Designing an antibody Fv against a DUF6455 protein

The target was the DUF6455 domain-containing protein from Roseisalinus antarcticus, possibly a single domain of it: MPHYWLTLAMSKRLGADLATAWDDGTLDAETWACTVTECRKCSRPGACRKWLARPQHDMTPPAYCRNAAFLLDLATRQPGGTVAA

The starting heavy and light chains, each numbered sequentially, were: VH: QVKLVESGGGVVQPGRSLRLSCEASGFTSDFHEDHWVRQAPGKGLEWVAVIGLTEDSTYYADSVKGRFTISRDNSKNTVFMQMDSLRAEDTAVYYCHRNNPFDPSGIEYWGQGTLVTVSS VL: DIQMTQSPSTLSASVGDRVTITCRASQFIRDYLAWYQQKPGKAPKLLIYKASSLKSGVPSRFSGSGSETHFTLTISSLQPDDVATYYCQEDLLFPYTFGQGTKVEIK

Nothing was measured in the laboratory; all structures and effects on binding are a model's predictions.

The first candidate carried heavy Phe31Asp, in CDR-H1, where the phenylalanine rested against the target's Trp22 and Ala29. It ranked lower than the starting design. The aspartate only grazed Trp22, and light Leu93 also exchanged some contacts. A short, charged side chain was probably a poor substitute for a ring on this nonpolar surface.

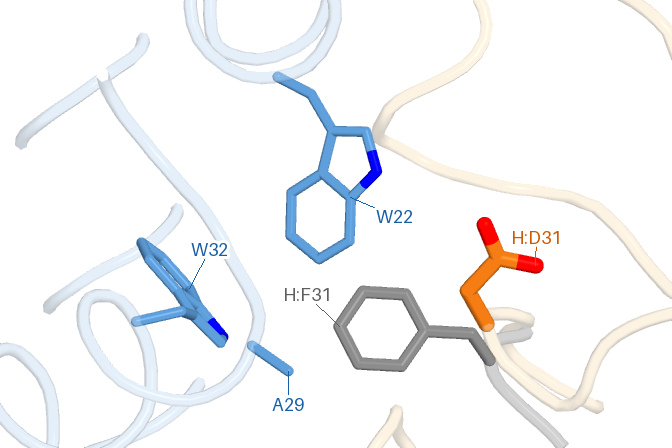
Heavy Phe31Asp with target Trp22, Ala29 and Trp32, showing the old side chain in gray, the new in orange and the target's residues in blue. These views use one predicted model apiece and draw its polar contacts as dashes; the text goes by what most predictions agree on, which may be fewer bonds.

Light Phe28Asn replaced a CDR-L1 ring that lay against target Arg13 and His57. This candidate also ranked lower, leaving the starting design in place. Asparagine reached His57 but not Arg13, and although light Arg30 picked up a contact with His57, the small amide likely covered too little of the surface that the ring had occupied.

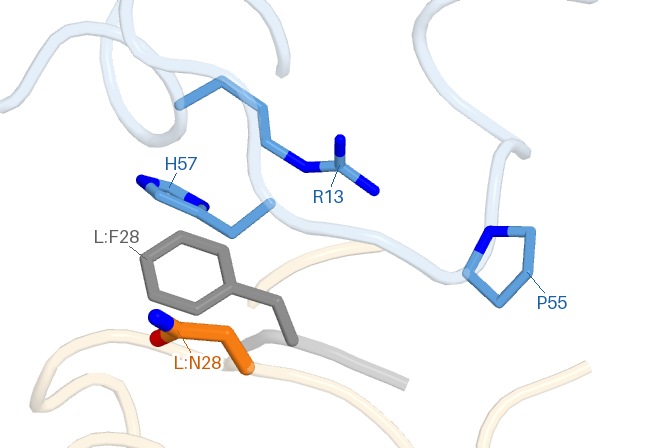
Light Phe28Asn with target Arg13, Pro55 and His57.

In CDR-L3, light Leu93Tyr altered a leucine that touched target Met1, Leu52 and Ala53. The candidate ranked higher and became the running best. Tyrosine kept all three partners and added Ala9. Nearby, light Asp91 gained a salt bridge to target Lys12 and light Leu92 reached Pro55, while light Phe28 lost Arg13. The larger ring probably filled this hydrophobic patch better and may have helped seat the whole loop.

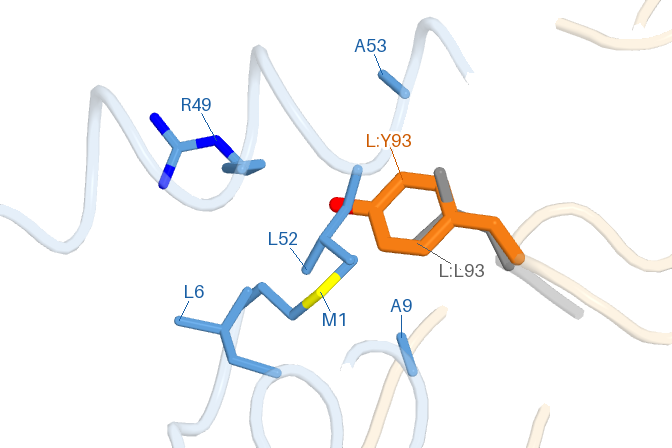
Light Leu93Tyr with target Met1, Ala9, Leu52 and Ala53.

Light Tyr93Arg then exchanged that ring, with its contacts to target Met1, Ala9, Leu52 and Ala53, for a long, positive side chain. It ranked lower than the running best, so tyrosine stayed. Arginine merely brushed Ala9, Leu52 and Ala53, and heavy Ser57 lost a backbone hydrogen bond to target Trp5. Taken together, leucine, tyrosine and arginine suggested that this patch favored broad, uncharged surface over length alone.

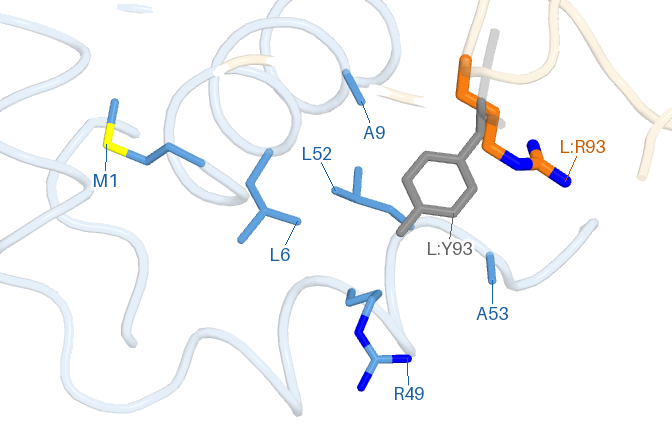
Light Tyr93Arg with target Met1, Ala9, Leu52 and Ala53.

The next mutation was heavy Ser57Asp, in CDR-H2. The serine sat against target Tyr4 and Trp5 and made the backbone hydrogen bond to Trp5. This candidate ranked higher and took over as the running best, now holding light Tyr93 and heavy Asp57. Aspartate made the same contacts as serine, so these did not explain the gain.

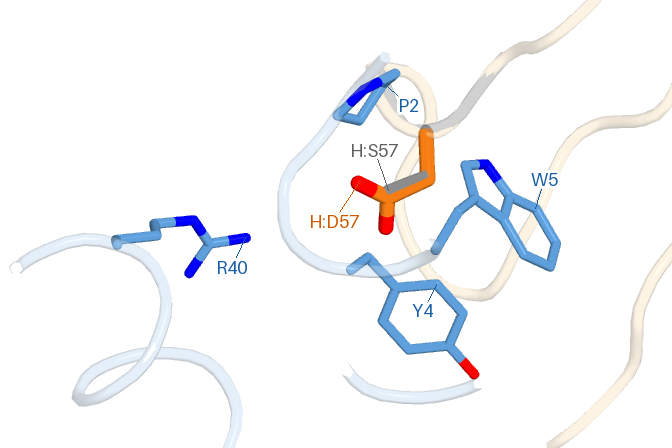
Heavy Ser57Asp with target Tyr4, Trp5 and Arg40.

Light Phe94Gly removed a CDR-L3 side chain that leaned on target Met1 and Trp5. The result ranked lower. Glycine scarcely met either residue, and the Fv shifted on the target. Heavy Ser29 and Asp30 found hydrogen bonds to target Asp23 and Trp22, respectively, but heavy Asp57 lost its hold on Trp5. Deleting the ring probably left a gap beside the tryptophan and loosened the loop.

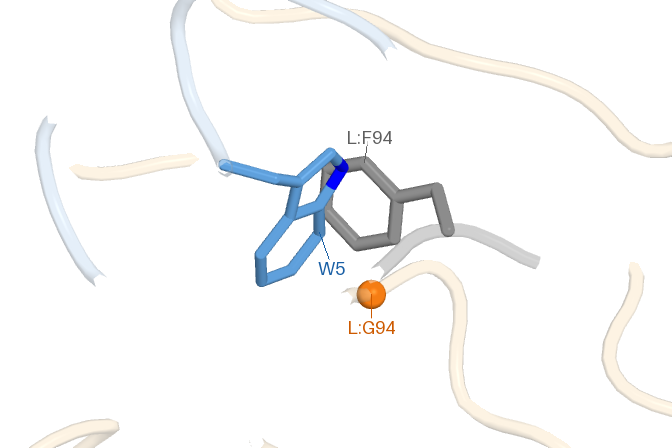
Light Phe94Gly with target Trp5, the old binder laid onto the new pose.

Light Phe94Leu put an aliphatic side chain in place of the same ring beside target Met1 and Trp5. It ranked about level with the running best, which kept its phenylalanine. Leucine still pressed against Trp5, though not Met1, and contacts around CDR-L1 were reshuffled. Hydrophobic bulk against Trp5 therefore seemed to matter more than aromatic character.

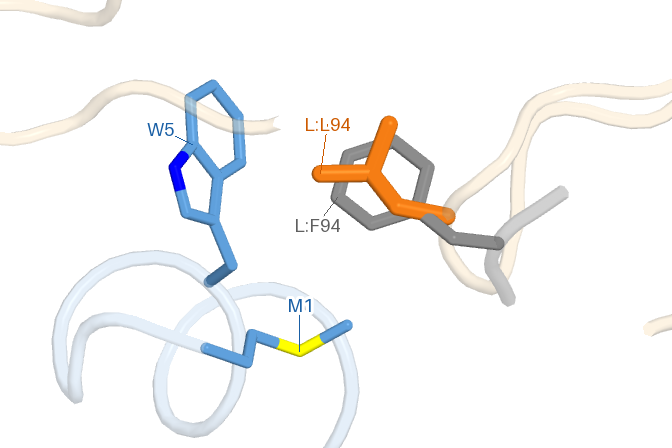
Light Phe94Leu with target Met1 and Trp5.

In CDR-L2, light Lys50Ser changed a lysine that formed a salt bridge with target Asp17. This candidate ranked far lower. Serine made no lasting contact with the target, the pose moved, and even the distant heavy Asp57 came away from target Trp5. Serine has neither the reach nor the charge of lysine, and the lost ion pair had probably helped set the orientation of the entire Fv.

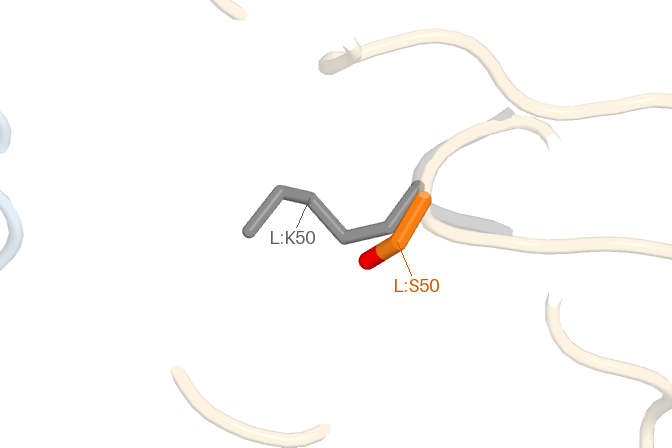
Light Lys50Ser, the old binder laid onto the new pose, with no target residue near enough to draw.

Heavy Gly52Tyr added a ring in CDR-H2, where glycine had only just reached target Trp5. It ranked lower than the running best. The tyrosine did contact target Tyr4 and Trp5, but heavy Leu53 lost Tyr4, heavy Asp57 lost its packing on Trp5, and light Arg30 lost a hydrogen bond to the backbone of target Lys12. The ring apparently displaced its neighbors, a reminder that a new contact can cost existing ones.

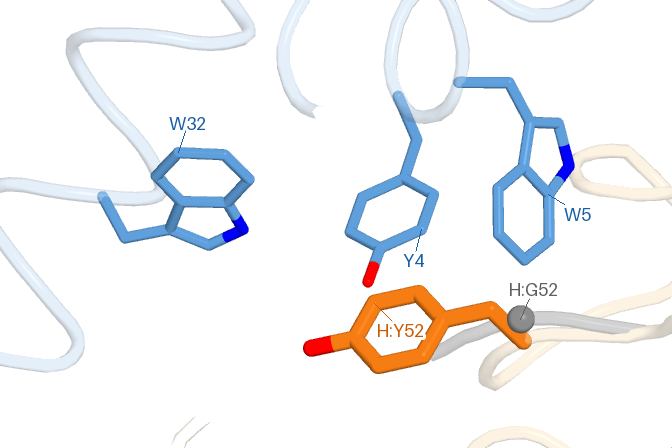
Heavy Gly52Tyr with target Tyr4, Trp5 and Trp32.

Light Arg30Tyr/Tyr32Phe changed two CDR-L1 positions together. Arg30 hydrogen-bonded to the backbone of target Lys12 and Arg13 and touched Gly15, while Tyr32 lay along Lys12. The pair ranked far lower. In a shifted pose, Tyr30 hydrogen-bonded to target Arg13 and the backbone of Arg54, Phe32 stayed on Lys12, and several heavy-chain contacts changed. Arginine may have been well suited to the backbone carbonyls at the end of the target's helix, but the missing hydroxyl at position 32 could also have contributed.

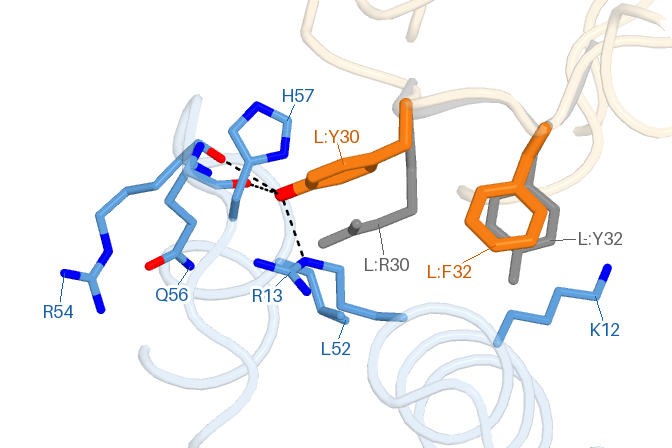
Light Arg30Tyr/Tyr32Phe with target Lys12, Arg13 and Arg54, the old binder laid onto the new pose.

Heavy Leu53Pro/Pro104Ile combined a mutation in CDR-H2, where leucine touched target Tyr4, with one in CDR-H3, where proline touched target Ala19 and Asp23. This candidate ranked higher, and both mutations joined the running best. Each new residue kept its predecessor's partners, so the contacts offered no explanation. Proline might have stiffened CDR-H2, or isoleucine might have fitted the helix surface better, but neither mutation was tried alone.

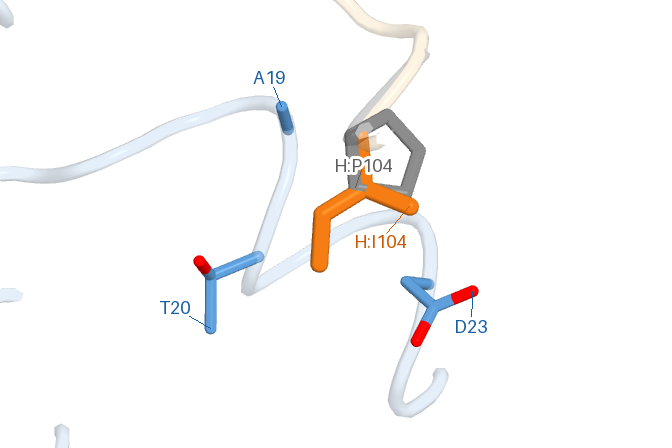
Heavy Pro104Ile with target Ala19, Thr20 and Asp23.

Light Leu92Pro replaced a CDR-L3 leucine lying against target Lys12 and Pro55. It ranked far lower than the new running best. Proline retained only Lys12, while heavy Phe31 lost target Ala29 and heavy Ile104 lost both its partners. Proline restricts the backbone and lacks an amide hydrogen, so it may have distorted the stretch holding light Asp91 and Tyr93, with effects across the interface.

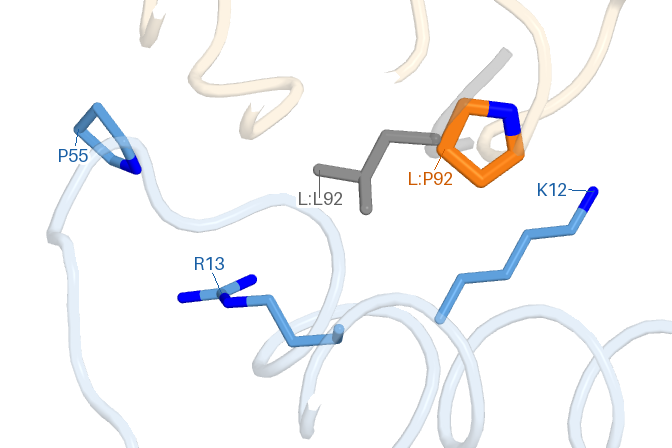
Light Leu92Pro with target Lys12, Arg13 and Pro55.

Light Phe94Asn placed a polar amide where the ring, by then, packed against target Trp5 alone. The candidate ranked lower. Asparagine still touched Trp5, and heavy Asp57 gained a salt bridge to target Arg40 but lost its backbone hydrogen bond to Trp5. With leucine tolerated and both glycine and asparagine disfavored, this position appeared to need a sizable nonpolar side chain.

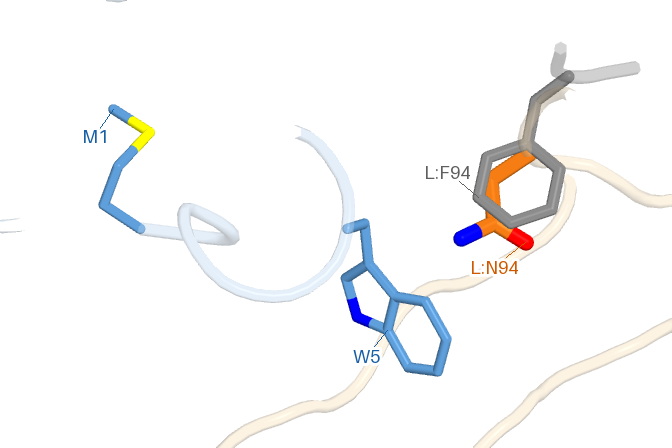
Light Phe94Asn with target Met1 and Trp5.

Heavy Ile51Lys/Phe102Gly paired a CDR-H2 residue that hardly reached target Trp5 with a CDR-H3 ring nestled among target Leu18, Trp22, Leu27 and Trp32. It ranked far lower. Lys51 had no stable partner on the target, Gly102 only skimmed Leu8, Lys12 and Leu18, and the pose moved, with heavy Ile104 losing its contacts. Emptying the hydrophobic pocket was a plausible cause, though a charge at the usually inward-facing position 51 could have been damaging too.

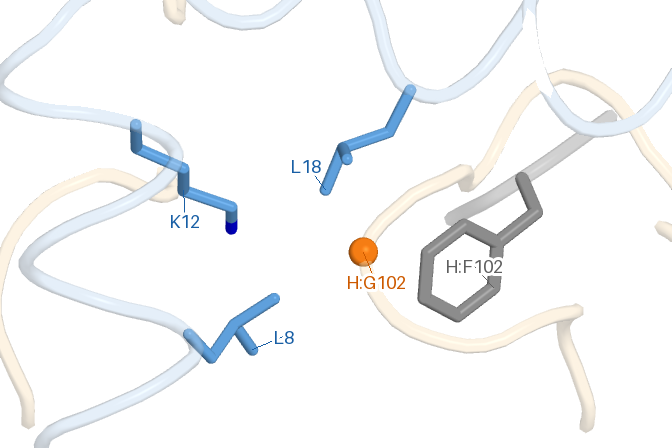
Heavy Phe102Gly with target Leu8, Lys12 and Leu18, the old binder laid onto the new pose.

Heavy Asp57Tyr/light Tyr32Phe altered both chains. The aspartate touched target Tyr4 and Trp5, with a backbone hydrogen bond to Trp5, and the tyrosine rested on target Lys12. This candidate ranked far lower and was not carried forward. Tyr57 kept the packing and hydrogen-bonded to target Arg40, but the bond to Trp5 disappeared. Phe32 remained on Lys12, while light Arg30 lost its bond to that residue's backbone. Tyr32Phe had now appeared in two large drops, which cast suspicion on it without separating it from its companion mutations.

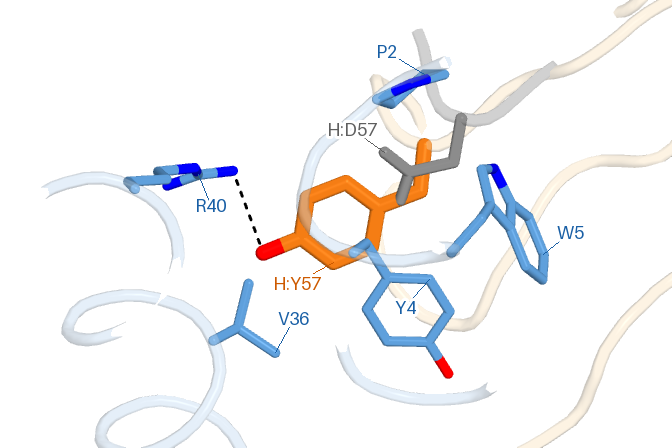
Heavy Asp57Tyr with target Tyr4, Trp5 and Arg40.

The best design overall combined heavy Leu53Pro/Ser57Asp/Pro104Ile with light Leu93Tyr. It ranked far higher than the start, and its interface was predicted with confidence. Its sequences were: VH: QVKLVESGGGVVQPGRSLRLSCEASGFTSDFHEDHWVRQAPGKGLEWVAVIGPTEDDTYYADSVKGRFTISRDNSKNTVFMQMDSLRAEDTAVYYCHRNNPFDISGIEYWGQGTLVTVSS VL: DIQMTQSPSTLSASVGDRVTITCRASQFIRDYLAWYQQKPGKAPKLLIYKASSLKSGVPSRFSGSGSETHFTLTISSLQPDDVATYYCQEDLYFPYTFGQGTKVEIK

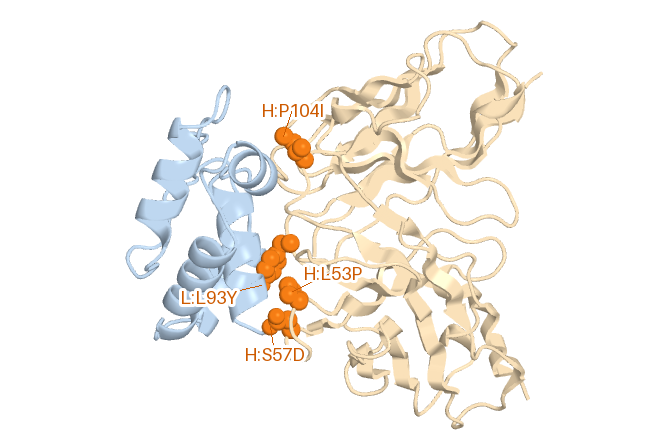
The final complex, with the target in pale blue, the binder in pale orange and side chains that differ from the start as orange spheres.

The predictions favored a binder that covered the target's nonpolar patches with substantial side chains: heavy Phe31 on Trp22 and Ala29, light Tyr93 across Met1, Ala9, Leu52 and Ala53, and phenylalanine or leucine at light 94 against Trp5. Heavy Phe102 filled the pocket around target Leu18 and Trp32, although it was never mutated alone. Light Phe28 and Leu92 covered the target's loop around Pro55.

Polar contacts appeared to position the Fv. The clearest was light Lys50 with target Asp17, while light Arg30, Asp91 and Tyr96 all bonded to target Lys12. Beside target Tyr4 and Trp5, the predictions preferred glycine to tyrosine at heavy 52 and aspartate to serine at heavy 57. Heavy Pro53 and Ile104 were supported only as a pair.

For predicted binding, the changes to avoid were small or charged replacements on the nonpolar patches, loss of the charge facing target Asp17, a bulky ring at heavy 52 and proline at light 92. Light Arg30 and Tyr32 were also safer kept, though their separate contributions remained unresolved.